# Side-chain edits in an antibody Fv against UPF0235 protein E2598_12195

A tryptophan in a helix near the C-terminus is the landmark of this site on UPF0235 protein E2598_12195, from Sphingomonadales. The site also includes a strand bearing hydrophobic side chains and a tail rich in aspartate. All structures and outcomes here were computed rather than measured, so each change in binding reflects how a predicted interface was rated.

Target: MTPTFWRTDGEDALLAIRLTPRSAKEQISGLWQDEKGAVWLQVQVRAVPEKGRANDALLRLLAKALHIPAKTMKLDSGDTSRLKRVRLIGKAQEVADLTKEWMKDDNGQAD

Starting Fv: VH: QVQLQESGPGLVKPSQTLSLTCSFSGFSKSNLLAGIGWIRQPSGKGLEWLAYINSDGDPDYNPSLKSRLTISKDTSKNQVSLKITSVTAADTAVYFCARSYLNALNYWGQGTLVTVSS VL: DIQMTQSTSSLSASVGDRVTITCRASQRIDYSLAWYQQKPGKAVKLLIYYTNLLRSGVPSRFSGSGSGTDYTLTISSLQQEDFATYFCQQIYSIPRTFGQGTKLEIK

Structure prediction before any mutation:
């Protein structure tokens, strides 16, 4: 089974995020795999790790990256943790379509 | 589909600035998980990661070379450039550009040889 | 800088063999490791990223494993087209350092 950083939950998309606050850059910086084999999307934000500020910066960054309004996003877990689950309400199909497009970028290798 | 091609001077004199261009096509400019990186391989030696620039134009540099490196992109031309100042014989290498996806280099150019010689 | 060591620079094997290539990091890299294949006259190919995520289009005989500082690439049944040099790279921190390569020669 190939692990991925997101899954469906009904009509919603649920993203596994490893957030790094106080970073010099704001970016999606790669994947991270924990000891249990779960895959997390690494995200860096400049905001301080105070509750609310780093979380707000995360949601704004994800909204820009996914072209999905931040108002449809909420933290399902990890409000005070670096390991967060972000729910995109009613956006399962949109995330599926977007990640398929990103996988197309990976799959187009010429030999 | 995805194509990357390096262009460079072939021969550069010591102390001059080496300028390289990566022309690319066949992938989305808006993928924030992607960017363009530069790698070099001196003859008989291993690969050395030099720099990366993401889709937003935000660069990362190898810290040991940072004072001599500049990476930039021209979105209108689908090109990324790398400049290395004050070159010496140690900068002689095959230079590769590559597409980065989640920090892995999923497409590579064929490489271009640059020789630094008097 | 994180140093990546491939302890074997050259390895000989026959078609059909199971081959394992090892890579060691000077510190923990949290599964952030990629494997590449380089053949003369061909563009370098990404095989595996993040330890065990097989790139689309890469044959299923290739697999990766490891944790902490110790990582491996395995070819379960070596084919003639697998003659190449294999590099590991840590993608955990900048600079994204490479191992020195392991040349796989087919008898």
């Amino acid at each position: 089974m190939t692990p991925t950083f997101w899954r469906t939950d009904g009509e919603d998309a649920l993203l596994a995020i490893r957030l790094t606050p106080r970073s010099a850059k704001e970016q999606i910086s790669g994947l991270w795999q924990d000891e249990k084999g779960a895959v997390w999307l690494q995200v860096q934000v400049r905001a301080v790790p105070e509750k609310g500020r780093a979380n707000d910066a995360l949601l704004r960054l994800l909204a820009k990256a996914l072209h999905i309004p931040a108002k449809t996003m909420k933290l399902d877990s990890g409000d005070t943790s670096r390991l967060k689950r972000v729910r995109l309400i009613g956006k399962a199909q949109e995330v599926a379509d977007l990640t398929k497009e990103w996988m197309k970028d990976d799959n187009g290798q010429a030999d | 589909q995805v194509q990357l091609q390096e262009s460079g001077p072939g021969l550069v004199k010591p102390s001059q600035t080496l300028s390289l261009t990566c022309s690319f096509s066949g992938f989305s400019k808006s993928n924030l998980l992607a960017g363009i990186g530069w790698i070099r391989q001196p003859s008989g030696k291993g690969l050395e990661w030099l720099a990366y620039i993401n889709s937003d134009g935000d660069p990362d540099y190898n810290p040991s070379l940072k004072s001599r490196l500049t990476i930039s992109k021209d979105t209108s031309k689908n090109q990324v450039s790398l400049k290395i100042t004050s070159v010496t014989a140690a900068d002689t290498a095959v230079y590769f550009c590559a597409r980065s996806y989640l920090n892995a280099l999923n497409y590579w150019g064929q490489g271009t040889l640059v020789t630094v010689s008097s | 800088d994180i140093q990546m060591t491939q302890s074997t620079s050259s390895l000989s094997a026959s078609v059909g063999d199971r081959v394992t290539i090892t890579c060691r990091a000077s510190q923990r890299i949290d599964y952030s490791l990629a494997w590449y294949q380089q053949k003369p006259g061909k563009a370098v190919k990404l095989l595996i990223y993040y330890t065990n995520l097989l790139r689309s289009g890469v044959p299923s005989r290739f697999s990766g494993s490891g944790s902490g500082t110790d990582y491996t690439l395995t070819i379960s049944s070596l084919q003639q087209e697998d003659f190449a040099t294999y590099f590991c790279q840590q993608i955990y921190s900048i600079p994204r350092t490479f191992g020195q390569g392991t040349k796989l020669e087919i008898k």

Numbering is sequential along each chain and follows no antibody scheme. Antibody residues carry VH or VL, and all other numbered residues are the target's. Each variant was made from, and compared with, the baseline: the best design up to that point.

## 1. Isoleucine in place of VL Asp30

Against the target, the isoleucine form was predicted to perform worse than the baseline. The aspartate in CDR-L1 had rested against target Trp32. Isoleucine might seem a natural partner for an indole ring, but the variant could not be placed reliably, so no new contacts explained the loss.

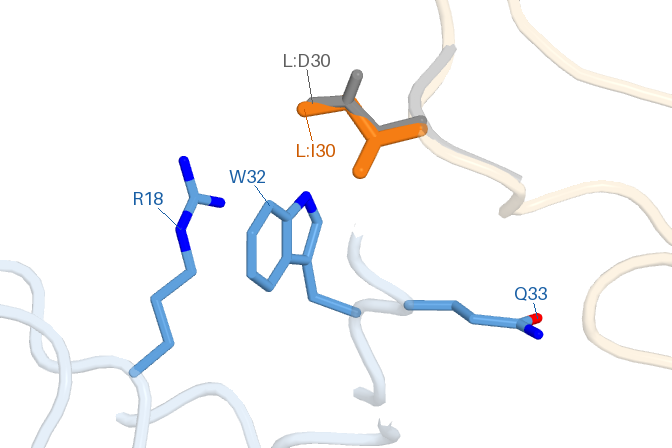
Isoleucine (orange) in place of VL Asp30 (gray), laid onto the earlier pose, with target Arg18, Trp32 and Gln33 in blue. Each close-up shows one of several predicted models, with close polar atoms joined by dashes; the text goes by what most predictions agree on, which may be fewer bonds.

## 2. Tryptophan in place of VL Ser32

With this CDR-L1 edit, predicted binding suffered. The serine had only grazed target Leu31, and with tryptophan no dependable pose emerged. A light contact need not mean spare room, and the indole was probably too bulky.

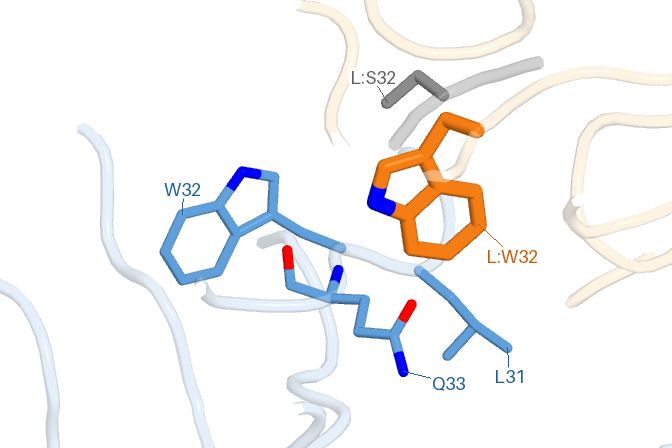
Tryptophan in place of VL Ser32, with target Leu31, Trp32 and Gln33.

## 3. Threonine in place of VH Ala34

What this edit did, basically, was boost predicted binding, and it was carried forward. Neither side chain at this CDR-H1 position held a steady contact with the target, but the pose moved. VH Tyr101 left target Asp106 and settled against Trp102, while Asp105 lost its hydrogen bond to the VH Ser28 backbone and its packing with VH Arg99. The benefit may have been indirect, with the branched threonine adjusting how the loops sat.

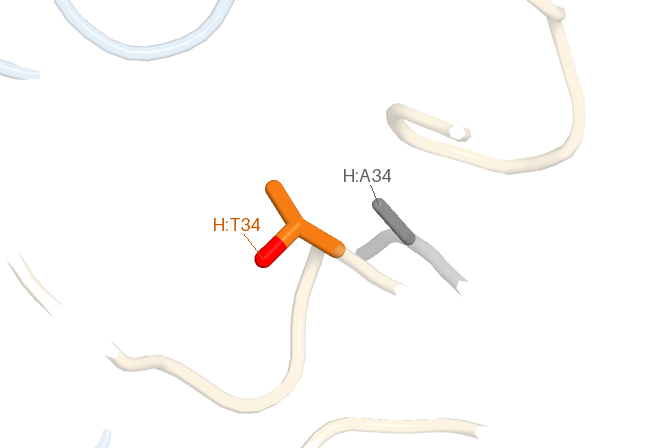
Threonine in place of VH Ala34, with no target residue near enough to draw.

## 4. Isoleucine in place of VL Ser32

The computed effect on binding, judged against the new baseline, was a reduction. Where serine had brushed target Leu31, isoleucine met Gln42 in a shifted pose. Contacts formed elsewhere, but the salt bridges from VH Asp56 to Lys64 and from VL Arg55 to Asp106 disappeared, as did the VH Asn103 hydrogen bond to the Ser29 backbone. Together with the tryptophan result, this suggested a position suited to a small, polar residue.

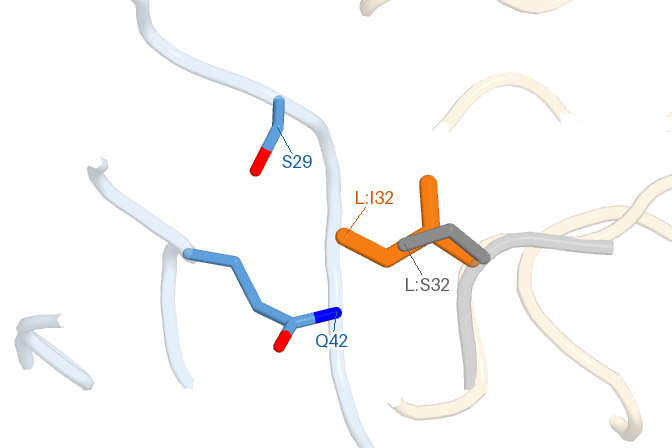
Isoleucine in place of VL Ser32, the old binder laid onto the new pose, with target Ser29 and Gln42.

## 5. Serine in place of VH Tyr101

When this CDR-H3 edit was modeled, the complex was about as stable as before, and the baseline stayed. The tyrosine had lain against target Trp102 and Met103, whereas serine hydrogen-bonded to the Trp102 backbone. As the pose shifted, VH Asn31 and VH Leu102 gained contacts with Trp102, perhaps offsetting the missing ring and lost salt bridges to Lys25 and Lys64.

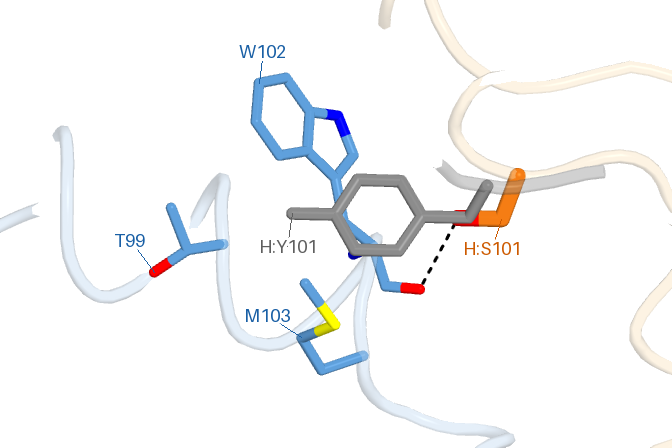
Serine in place of VH Tyr101, with target Thr99, Trp102 and Met103.

## 6. Threonine in place of VH Leu33

The threonine form was predicted to perform on a par with the baseline and was not kept. Both side chains packed against target Ile28 and Trp102 from CDR-H1, so threonine's smaller nonpolar surface apparently sufficed. New hydrogen bonds from VH Asn31 to Trp102 and from VL Asn52 to Gln33 brought no net gain.

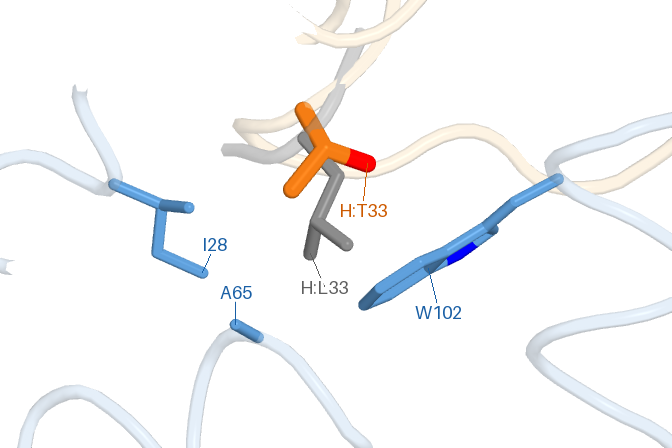
Threonine in place of VH Leu33, with target Ile28, Ala65 and Trp102.

## 7. Tyrosine in place of VH Leu32

As for this CDR-H1 edit, expected binding was essentially unaffected. Leucine had touched Leu61 and Ala65 on a target helix, and tyrosine kept only Ala65. The shifted pose gave up polar links to Lys25, Ser29 and Lys64 while adding VL packing against target Leu31 and Trp32, seemingly an even trade.

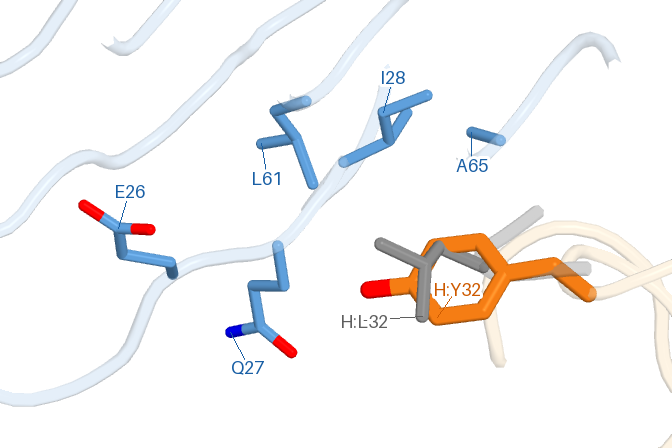
Tyrosine in place of VH Leu32, with target residues including Ile28, Leu61 and Ala65.

## 8. Aspartate in place of VH Tyr107

What aspartate did was leave predicted binding about where it was. The tyrosine at the end of CDR-H3 had hydrogen-bonded to the target Lys104 backbone and leaned on Lys104 and Asp106. Aspartate made no lasting contact, and the VL Arg55 salt bridge to Asp106 also went. These particular tail contacts appeared to count for little.

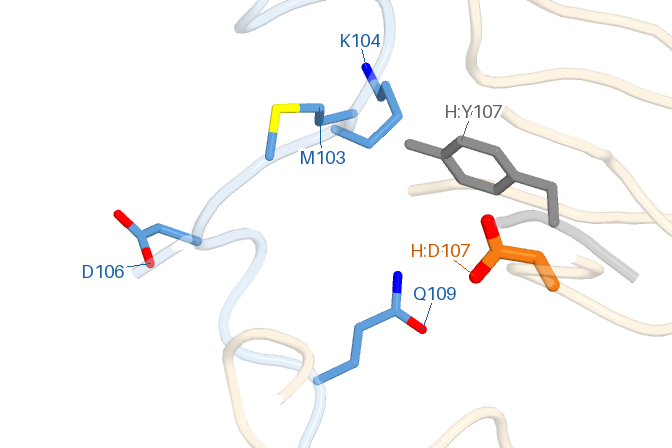
Aspartate in place of VH Tyr107, with target Met103, Lys104, Asp106 and Gln109.

## 9. Tryptophan in place of VH Leu32

Judged against the baseline, the modeled effect on binding was neutral. Tryptophan kept leucine's contact with target Ala65 and exchanged Leu61 for Ile28, while the VH Asp56 salt bridge to Lys64 was lost. The position seemed to accept various large hydrophobic or aromatic side chains, and leucine stayed.

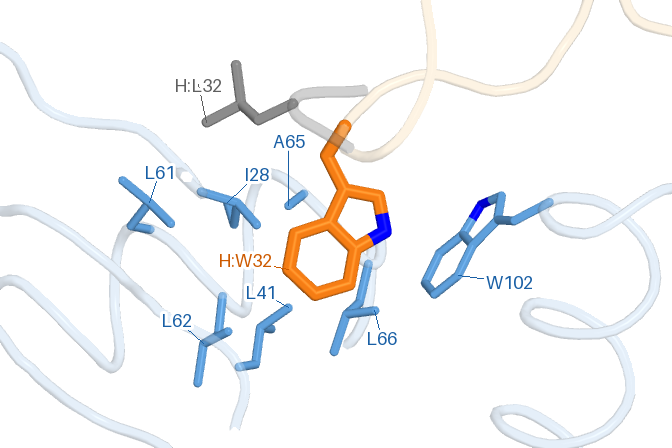
Tryptophan in place of VH Leu32, with target residues including Ile28, Leu61, Ala65 and Trp102.

## 10. Glutamine in place of VH Leu102

When glutamine was modeled here, the complex was strongly destabilized. This CDR-H3 leucine had sat against Gly30 and Leu31 on the target strand, and the variant had no trustworthy pose. Glycine leaves a flat surface that a nonpolar side chain can cover closely, and burying a polar amide there would probably be costly.

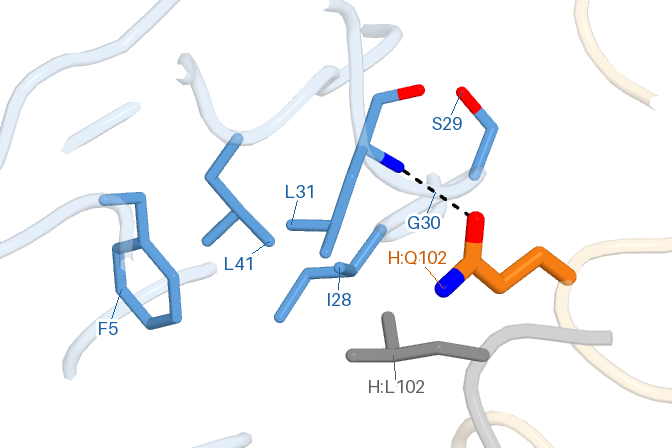
Glutamine in place of VH Leu102, with target residues including Phe5, Gly30, Leu31 and Leu41.

## 11. Glycine in place of VH Leu102

Against the target, the glycine form was predicted to perform far worse than the baseline. It removed the side chain that had covered target Gly30 and Leu31, and again the pose was uncertain. Glycine may also have loosened the loop, but lost hydrophobic packing was the simplest reading of both edits here.

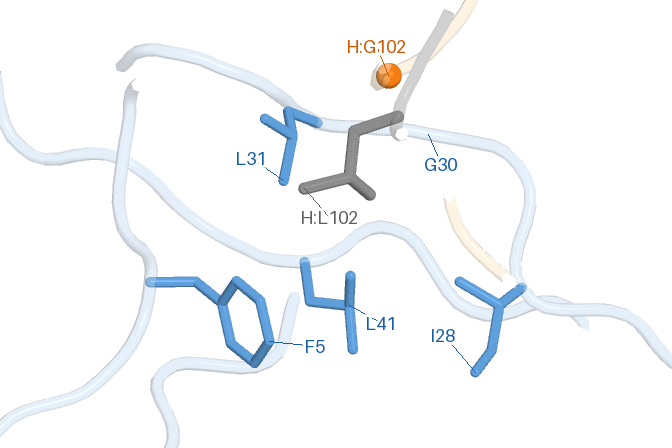
Glycine in place of VH Leu102, with target Phe5, Ile28, Gly30, Leu31 and Leu41.

## 12. Arginine in place of VL Tyr50

With arginine at this CDR-L2 position, computed binding suffered badly. Tyrosine had packed against target Leu31, and no reliable arrangement was found for the variant. A flexible, charged side chain was presumably a poor substitute for a ring on this nonpolar patch.

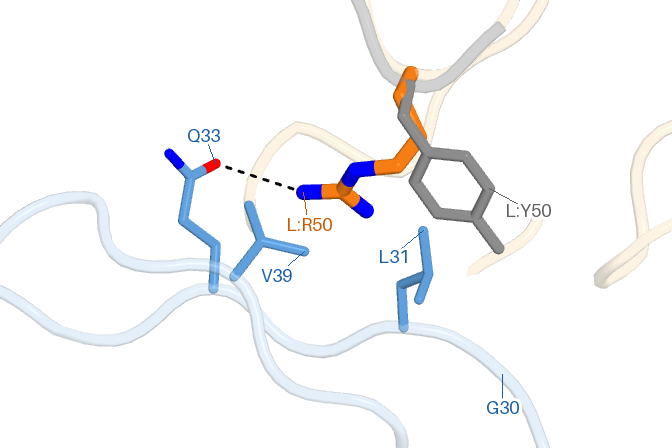
Arginine in place of VL Tyr50, with target Gly30, Leu31, Gln33 and Val39.

## 13. Leucine in place of VH Lys29

What leucine did was boost predicted binding greatly, and it joined VH Thr34 in the baseline. Neither lysine nor leucine was in steady contact with the target, and the VL Arg55 salt bridge to Asp106 was lost, so the contacts did not explain the gain. In many antibodies this CDR-H1 position is hydrophobic and points inward, so leucine may have anchored the loop better.

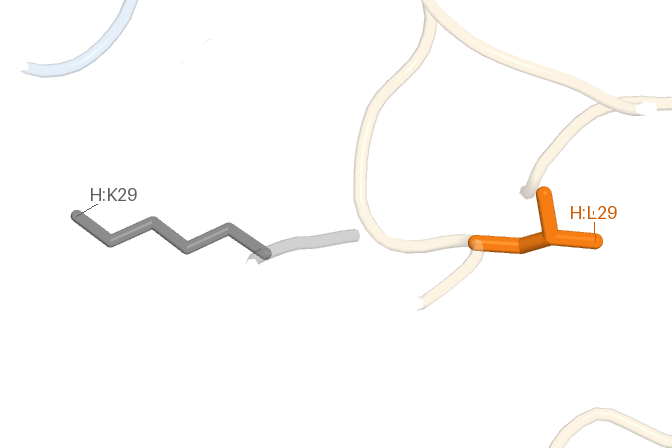
Leucine in place of VH Lys29, the old binder laid onto the new pose, with no target residue near enough to draw.

## 14. Valine in place of VL Tyr50

The predicted effect on binding, judged against the new baseline, was a large reduction. Tyrosine had covered target Gly30 and Leu31 and hydrogen-bonded to the Leu31 backbone. Valine touched Leu31, Trp32 and Gln33 without that bond, and the altered pose lost VH contacts with Glu101 and Lys104. Since arginine had also fared badly, the position probably depended on tyrosine's combination of ring and hydroxyl.

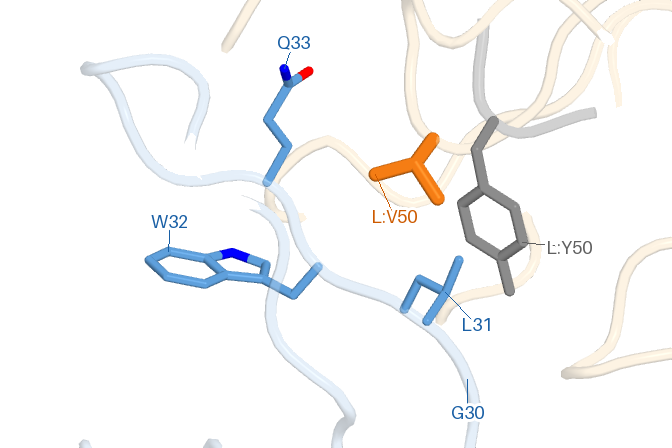
Valine in place of VL Tyr50, with target Gly30, Leu31, Trp32 and Gln33.

## 15. Aspartate in place of VH Asn106

When this CDR-H3 edit was modeled, the complex was destabilized. Asparagine had hydrogen-bonded to the target Met103 backbone, while aspartate only skimmed Gln109. The pose moved, gaining a salt bridge from VL Asp30 to Arg18 but losing, among other contacts, the VH Arg99 bond to the Glu101 backbone. Aspartate lacks asparagine's amide donor, and its charge may also have been unwelcome near the acidic tail.

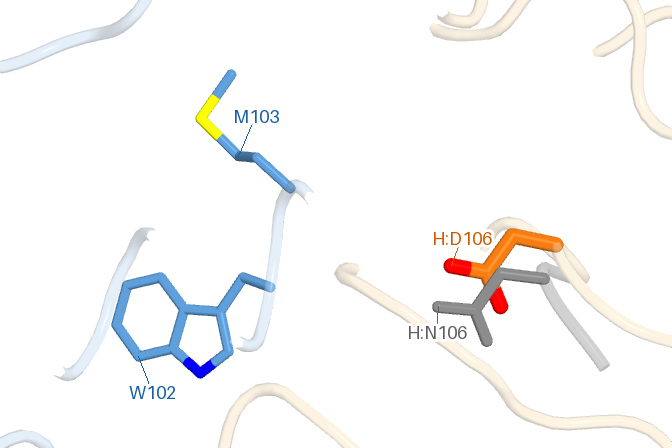
Aspartate in place of VH Asn106, with target Trp102 and Met103.

## 16. Tyrosine in place of VL Ser56

The tyrosine form performed about as well as the baseline in the prediction, so serine stayed. Both residues rested against target Asp105 from CDR-L2, and the larger ring found no additional partner.

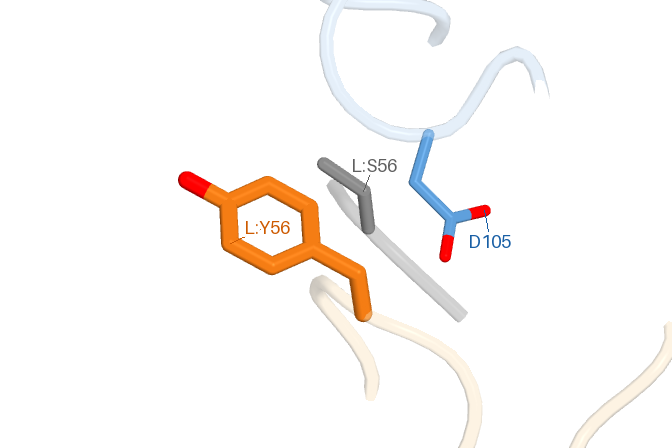
Tyrosine in place of VL Ser56, with target Asp105.

## 17. Threonine in place of VL Tyr31

With this CDR-L1 edit, predicted binding improved, and threonine was kept. Tyrosine had pressed against target Gln33, which threonine hardly reached. Meanwhile, the VL Tyr50 backbone gained a hydrogen bond to Gln33, and VH Tyr107 packed against Asn107 and bonded to its backbone. Removing the ring may have let neighboring residues settle more favorably.

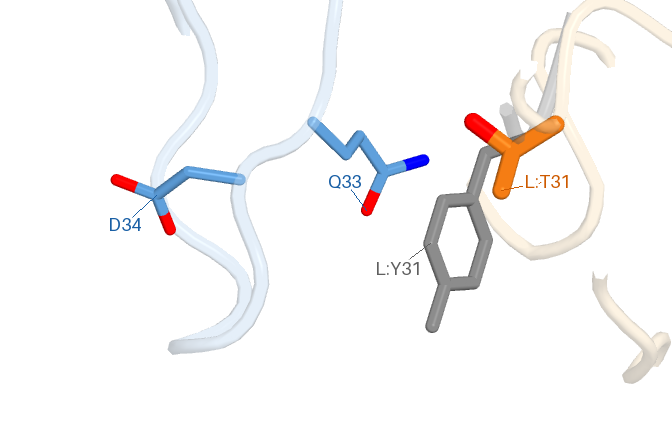
Threonine in place of VL Tyr31, with target Gln33 and Asp34.

## The best design and what the target wants

The best design combined threonine in place of VH Ala34, leucine in place of VH Lys29 and threonine in place of VL Tyr31. It was predicted to bind far better than the start, and its interface was modeled with confidence.

Final Fv: VH: QVQLQESGPGLVKPSQTLSLTCSFSGFSLSNLLTGIGWIRQPSGKGLEWLAYINSDGDPDYNPSLKSRLTISKDTSKNQVSLKITSVTAADTAVYFCARSYLNALNYWGQGTLVTVSS VL: DIQMTQSTSSLSASVGDRVTITCRASQRIDTSLAWYQQKPGKAVKLLIYYTNLLRSGVPSRFSGSGSGTDYTLTISSLQQEDFATYFCQQIYSIPRTFGQGTKLEIK

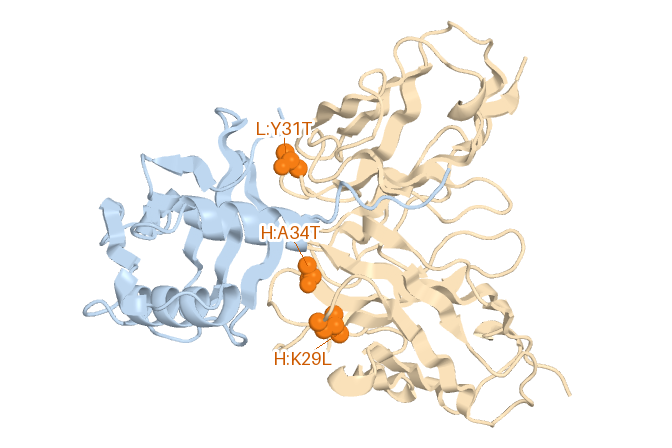
The whole final complex, with the target pale blue, the binder pale orange and the side chains that differ from the start as orange spheres.

Above all, the predictions favored close coverage of the target strand at Gly30 and Leu31. That meant a hydrophobic side chain at VH Leu102 and, at VL Tyr50, an aromatic ring able to hydrogen-bond to the strand's backbone. They also favored the neutral amide of VH Asn106 beside the Met103 backbone.

Around that core, they preferred hydrophobic VH Leu29, probably as loop support, and VH Thr34, which lay against target Trp102 in the final model. Small, polar residues suited CDR-L1 at VL Thr31 and VL Ser32. VH Leu32, VH Leu33, VH Tyr101, VH Tyr107 and VL Ser56 all touched the target yet tolerated the edits tried.

On these predictions, the things to avoid were a polar or missing side chain in place of VH Leu102, loss of the VL Tyr50 ring, a negative charge in place of VH Asn106, hydrophobic bulk in place of VL Ser32, and isoleucine in place of VL Asp30.